# Editing a minibinder against the molybdopterin synthase catalytic subunit

The binder covered a surface of the eukaryotic molybdopterin synthase catalytic subunit built around an exposed strand, with helices and loops on either side. Aromatic side chains lay there among lysines and glutamates.

Target sequence: MSAADENIFVEIKDVALDINQYMDVVADPGAGAIATFSGVTRNTFQGKAVIKLEYEAYVPMALKKLQELAHELALRWTVCKIAIAHRTGTVCVGEPSVIIAVSSAHRRECLEAVHWAIDELKATVPIWKKEFFEDGSTWKENEESRRLLQAPGGGRAPAGDASPAAGHLPA

Starting binder, 68 residues: MTPVEKLVKLLEDNGYTYDIEFYEDEDDEEWRLIFRKNGELIDRFILNSEERIDKFIIFFKREYLGEQ

The two are predicted to dock like this:
């Protein structure tokens, strides 16, 4: 990182994230406020017990995008320091997969910046997740009788219905 | 083509069968994908935006198709 980046810390790692690390990184004598966001794994999807997520990243591109996001944040808001960390691999229920911390002189800047940062991260950074359920199943279990094999080429659902047609699981 | 349509075509052109469904709540839009080859589950992913799907296609080509 160049000297111009000493106020920006980004990382991707395959071990647990510790919020205290990022609080320490963004601490600054001129900062009267720190805002954070932690994305944590919830325990259910549609009534099924989720036991874990796995995150995969194209790490070189994801790091580059995280750095670009932090630089854009610093252009939009007057802040002191920025930390963004994302975990890869297995993330269990209740564990954070992403932590964002931003410090600023006054609270408005860091609160607004963190809100923007998580939305932008989720939209643009190439990190993808997989969900695993307690019973070993996938999200696709039922007769889903959508007659998906009847839809041409597994095409998109019609406008106003976002459920895409897809091939049925092979026998 | 939309990013989802591109992904589906890529899967079909390379011999995968798949299920992909869209879910939406107040905060998130999700395309939930599973794909198989010769009846065997290969993998599963949750894809959260058209931009991420476009980047996933690049990732898929590298990781599952051996492209550089």
């Amino acid at each position: 990182m160049s000297a111009a980046d000493e106020n920006i810390f980004v990382e991707i790692k395959d071990v647990a994230l510790d919020i205290n690390q990022y609080m320490d990184v963004v601490a600054d004598p001129g900062a009267g406020a720190i805002a954070t966001f932690s994305g944590v794994t919830r325990n259910t999807f549609q009534g099924k017990a989720v036991i874990k997520l796995e995150y995969e990243a194209y790490v070189p591109m994801a790091l580059k995008k995280l750095q670009e996001l932090a630089h854009e944040l610093a252009l939009r808001w007057t802040v002191c320091k920025i930390a963004i960390a994302h975990r890869t691999g297995t993330v269990c229920v209740g564990e954070p997969s992403v932590i964002i911390a931003v410090s600023s002189a006054h609270r408005r800047e860091c609160l607004e910046a963190v809100h923007w940062a998580i939305d932008e991260l989720k939209a643009t950074v190439p990190i993808w997740k997989k969900e695993f359920f307690e019973d070993g199943s996938t999200w696709k279990e039922n007769e889903e009788s959508r007659r998906l094999l009847q839809a041409p080429g597994g095409g998109r659902a019609p406008a106003g219905d976002a459920s895409p047609a897809a091939g049925h699981l092979p026998a | 083509m939309t990013p989802v349509e591109k992904l589906v075509k890529l899967l079909e052109d390379n011999g995968y069968t798949y299920d992909i469904e869209f879910y939406e709540d107040e905060d998130d839009e999700e395309w939930r994908l599973i794909f198989r080859k010769n009846g065997e589950l290969i993998d599963r992913f949750i894809l959260n935006s058209e931009e991420r799907i476009d980047k996933f296609i690049i990732f898929f080509k590298r990781e599952y198709l051996g492209e550089q």

The binder's third strand paired with the target through a backbone hydrogen bond from its I46 to target K129. All structures and effects on binding were computed predictions, not measurements. Each step edited the reference, meaning the best design up to that point, and edits always name binder residues.

## Step 1: K55Y

K55Y, in the second helix, increased predicted affinity and became the reference. The lysine had sat near the like charge of target K65. Tyrosine gave up a hydrogen bond to the target T124 backbone but rested against target K65 as well as M61 and P126. Less repulsion and broader packing probably helped.

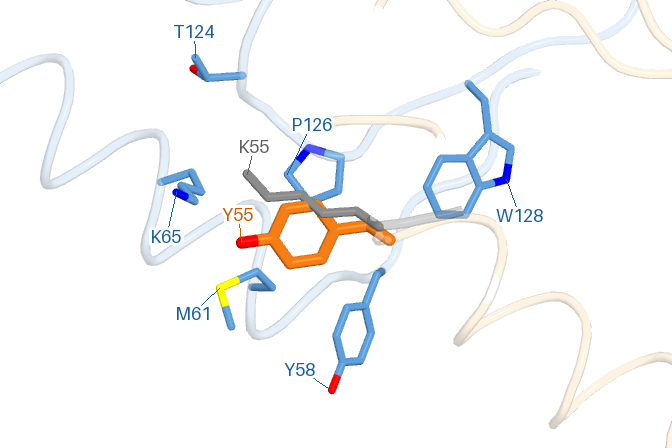
K55Y near target M61, K65 and P126, with the old side chain gray, the new one orange and target residues blue. Dashes in these pictures mark polar contacts in a single prediction; a bond that most other predictions lack is treated as absent in the text.

## Step 2: E30Q+D43K

E30Q+D43K was predicted to bind far more weakly. These strand acids had formed salt bridges with target K129 and K130, respectively. The variant could not be placed reliably, but neutralizing one charge and reversing the other plausibly spoiled the match to those lysines.

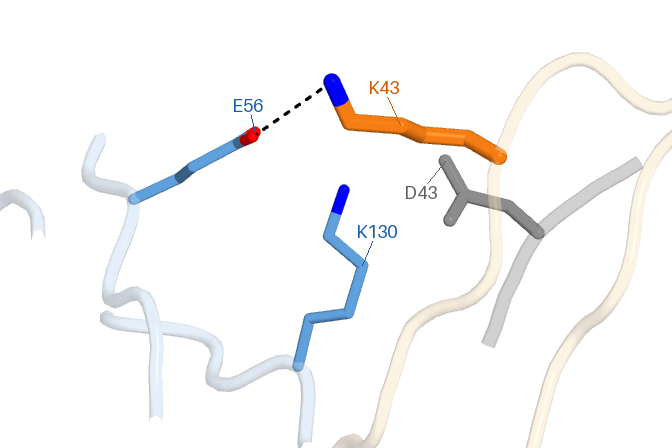
D43K beside target E56 and K130.

## Step 3: Y23K+R32P

Y23K+R32P made a much poorer predicted binder. On the first two strands, Y23 had touched target F45 and Q46, while R32 lay against target F45 and W139 and paired with E131. No dependable complex emerged. Proline disrupts strands, though losing the aromatic ring may also have mattered.

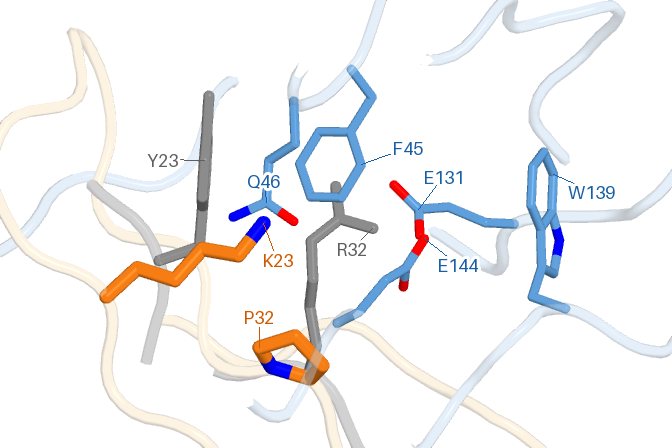
Y23K+R32P with target F45, Q46, E131 and W139.

## Step 4: F59W

F59W, in the second helix, was predicted to destabilize the complex greatly. Phenylalanine had leaned on target W128. The larger ring may have fitted poorly among its binder neighbors, but the modelled arrangement was too uncertain to show why.

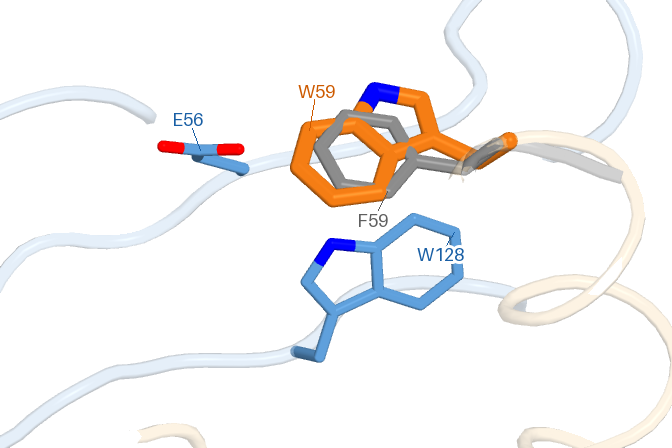
F59W overlaid on the earlier design's pose, near target E56 and W128.

## Step 5: D19E+R32P

Predicted affinity decreased with D19E+R32P. First-strand D19 had touched target K140, and glutamate kept its charge, while proline again removed the arginine that paired with target E131. Proline was the likelier cause, but it was never tested alone, and the binding geometry was unreliable.

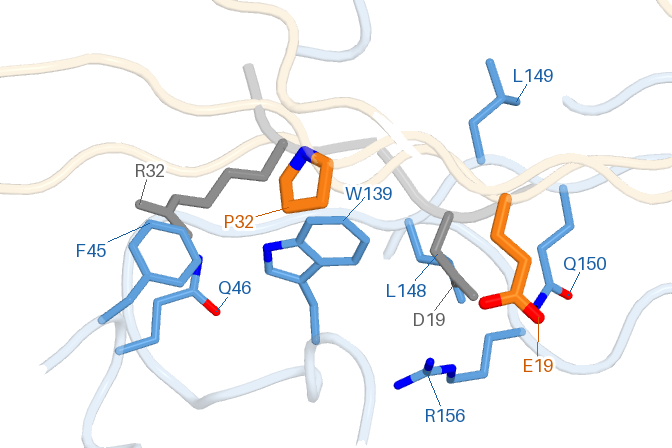
D19E+R32P with target F45, Q46 and W139.

## Step 6: L47F+F59W

L47F+F59W was predicted to bind far more tightly, and both edits joined the reference. Third-strand F47 kept the leucine's contact with target W128, while W59 reached target E56 and Y58 as well as W128, and the binder shifted.

Only L47F separated this design from step 4, so the effect of tryptophan depended on position 47. Perhaps the two rings settled around target W128 together. L47F alone was not tested.

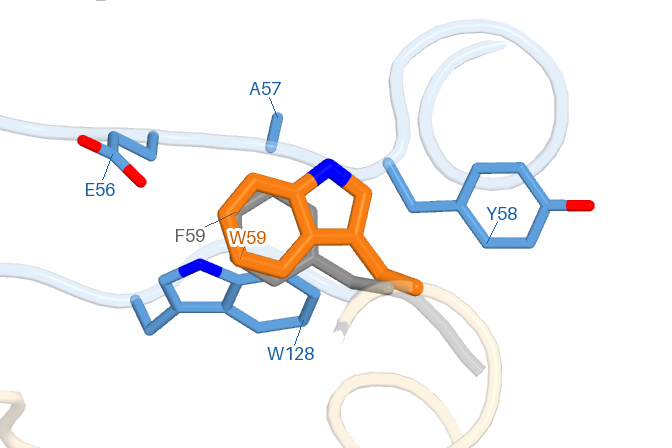
F59W near target E56, Y58 and W128, with the old binder overlaid on the new pose.

## Step 7: Y55L+W59F

Y55L+W59F sharply decreased predicted affinity. Leucine kept target P126 but lost M61 and K65, including the tyrosine's hydrogen bond to the latter. F59 held target W128 without reaching E56 or Y58. Both helix positions covered less surface, so either could have contributed.

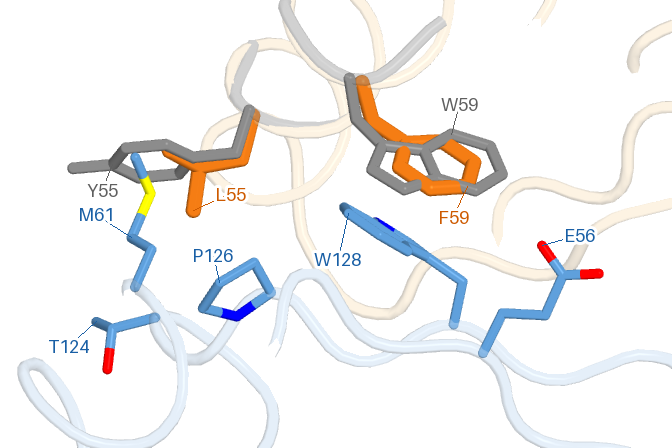
Y55L+W59F near target M61, P126 and W128, with the old binder overlaid on the new pose.

## Step 8: W31M

W31M, on the second strand, was a poorer predicted binder. Tryptophan had made no consistent target contact, whereas methionine touched target L169. The binder moved, and its N48 left target K122. The tryptophan may have supported the binder's own shape.

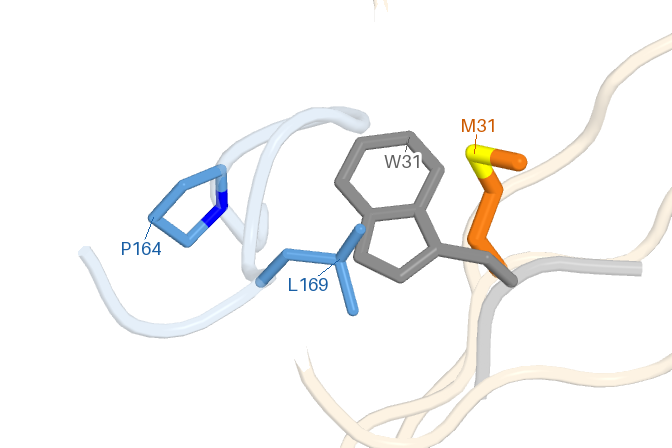
W31M with target P164 and L169.

## Step 9: L41V+R44L+F45K

The third-strand edits L41V+R44L+F45K were predicted to destabilize the complex. V41 made no lasting contact, and L44 exchanged target F132 for T138. K45 stayed on target W128 and gained a salt bridge to E56, but left K130. The new charge pair apparently did not offset the altered packing.

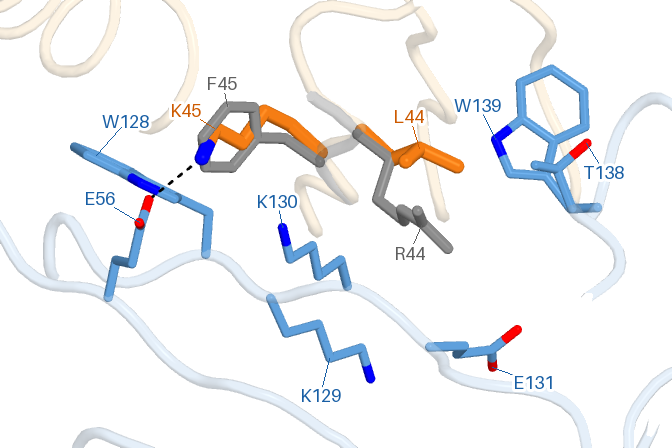
R44L+F45K with target E56, W128, K130 and T138.

## Step 10: L41F+F47I

With L41F+F47I, predicted affinity decreased steeply. L41 had only grazed target T138, while F47 had rested on target W128. Isoleucine may have been a poor substitute for a flat ring, but the edits came together and yielded no trustworthy placement.

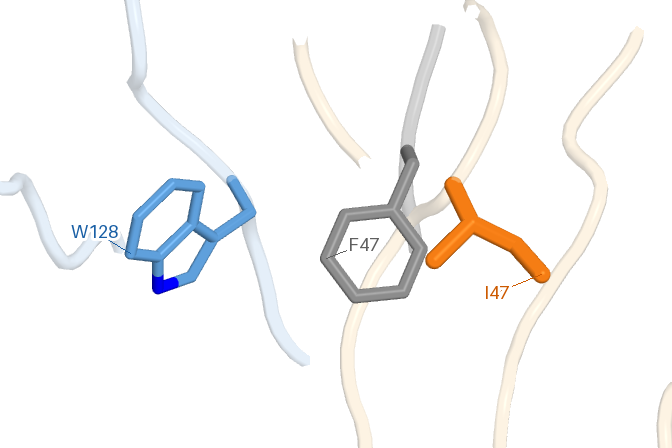
F47I overlaid on the earlier design's pose, beside target W128.

## Step 11: E24W+I34W+W59M

E24W+I34W+W59M was predicted to bind much more weakly. First-strand position 24, previously peripheral, now met target A159. Second-strand W34 kept target W139 but lost K140, and M59 kept target Y58 and W128 but lost E56. No single edit could be blamed.

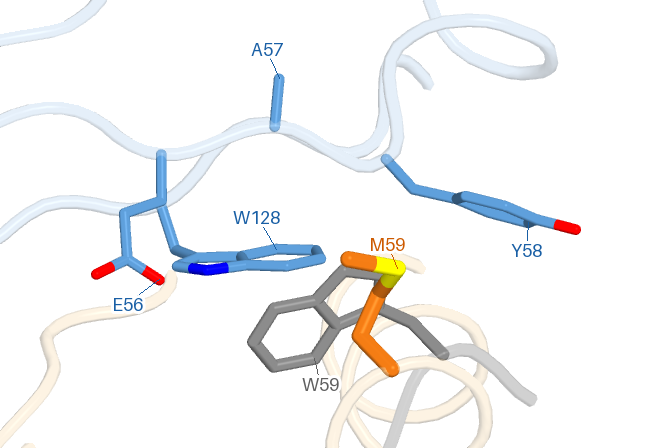
W59M with target E56, Y58 and W128.

## Step 12: W59I

W59I alone gave a far poorer predicted binder. Isoleucine still touched target Y58 and W128, but no longer E56, and the binder shifted. A compact branched side chain probably could not replace the broad indole face between those aromatic residues.

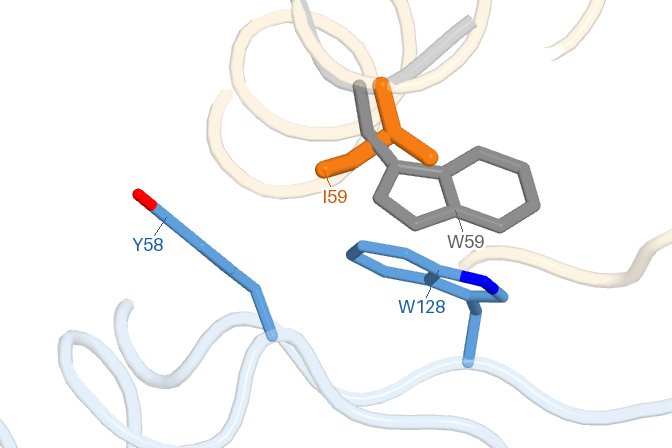
W59I near target Y58 and W128, with the old binder overlaid on the new pose.

## Step 13: L41K

L41K decreased predicted affinity. Where leucine had brushed target T138, lysine packed against it and formed a salt bridge with target E141. The binder also moved and gained contacts elsewhere, so the contacts did not explain the decline.

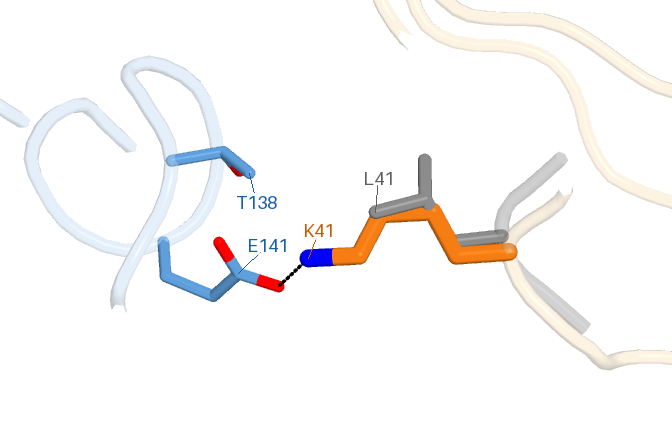
L41K beside target T138 and E141.

## Step 14: V8E+R44K+E63D

V8E+R44K+E63D was predicted to stabilize the complex and became the reference. Helix positions 8 and 63 had no regular target contact before or after. K44 preserved the arginine's packing against target K130 and F132 and added a hydrogen bond to the target E131 backbone. That bond may have secured the strand, although R44K was not isolated.

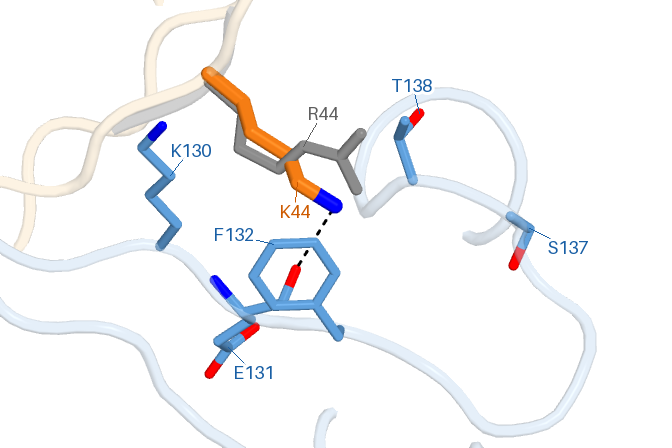
R44K with target K130, E131 and F132.

## Step 15: L33Y+I34L+Y55V

A large decrease in predicted affinity followed L33Y+I34L+Y55V. L33 had skimmed target W139, I34 had met target W139 and K140, and Y55 had spanned target Y58, M61, K65 and P126. Valine was probably too short for that patch, but the strand edits and an uncertain complex left the cause open.

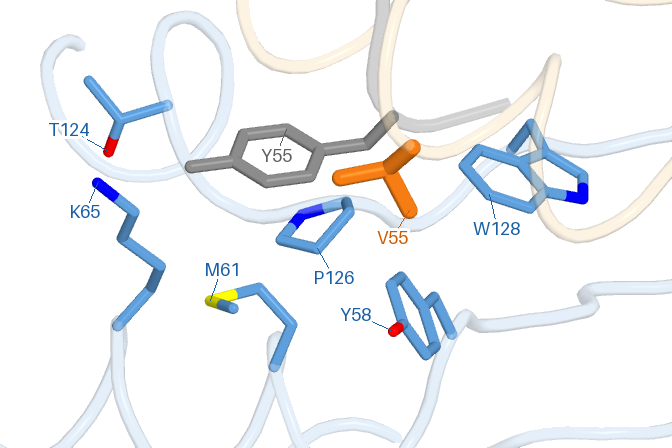
Y55V overlaid on the earlier design's pose, near target Y58, M61, K65 and P126.

## Step 16: D19S+I34T

D19S+I34T was predicted to destabilize the complex severely. S19 lost target K140, and T34 lost target W139 and K140. Binder E21 also lost its packing and salt bridge with that pair. The smaller side chains seemingly let this target loop slip from the sheet.

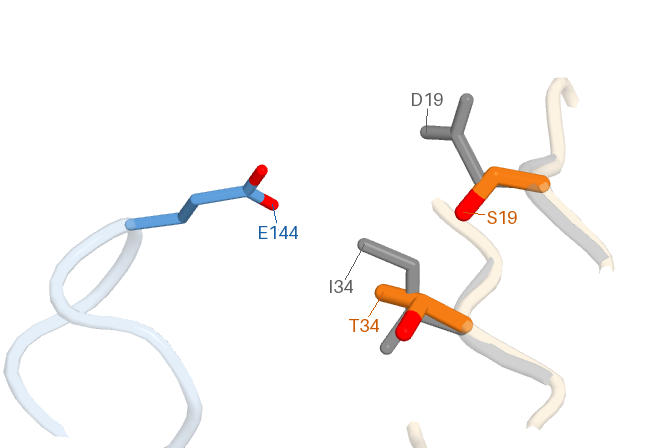
D19S+I34T with target E144, the old binder overlaid on the new pose.

## Step 17: L33E+R36M+Y55F

L33E+R36M+Y55F was a much poorer predicted binder. Second-strand L33 and R36 had lightly touched target W139 and E141, respectively. Phenylalanine lacked the tyrosine hydroxyl that could bond to target K65, and a charge at position 33 might have disturbed the fold. Without a credible placement, both explanations remained tentative.

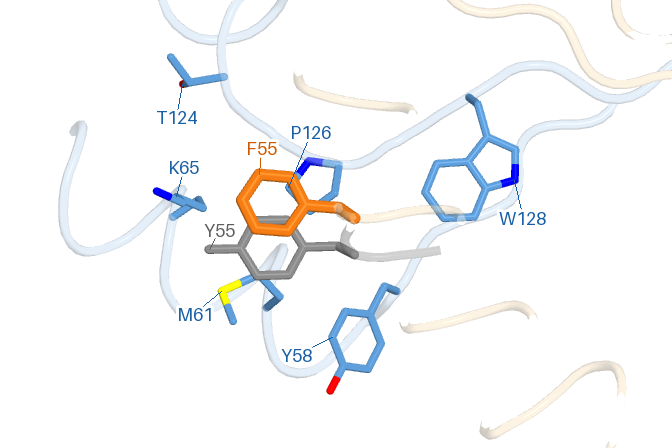
Y55F with target Y58, M61, K65 and P126.

## The final design

The best design came from step 14. It carried V8E+R44K+L47F+K55Y+F59W+E63D and was predicted to bind far more tightly than the start, with a confidently modelled interface.

Final sequence: MTPVEKLEKLLEDNGYTYDIEFYEDEDDEEWRLIFRKNGELIDKFIFNSEERIDYFIIWFKRDYLGEQ

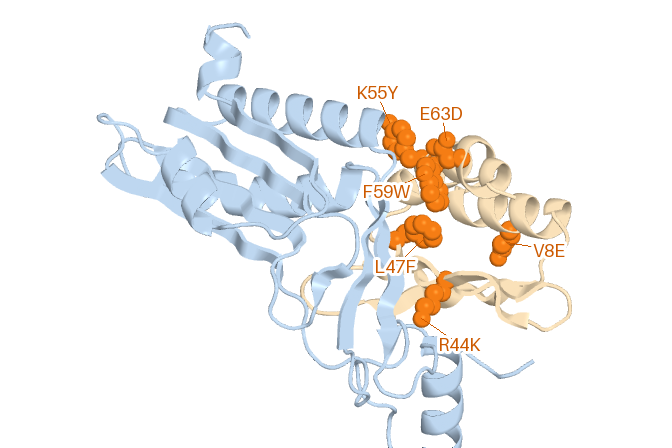
The final complex, with the target pale blue, the binder pale orange and side chains that differ from the start as orange spheres.

## What this target wanted from a binder

The predictions favored aromatic side chains around target W128 and Y58, particularly binder F47 together with W59, alongside binder F45 and F56. At binder position 55, they preferred tyrosine to lysine against target M61, K65 and P126.

Along the sheet, favored designs kept binder I34 against target W139 and K140, acids at 30 and 43 facing target K129 and K130, R32 paired with target E131, and a long basic side chain at 44. Binder I46 and R52 hydrogen-bonded to the target backbone, though neither was edited.

The predictions disfavored a smaller side chain at 59 once F47 was present, W59 with leucine at 47, and methionine at 31. Strand proline, loss of the paired acids and a small polar residue at 34 also looked unfavorable, though only in combined edits. New salt bridges from binder positions 41 or 45 were not enough to increase predicted affinity.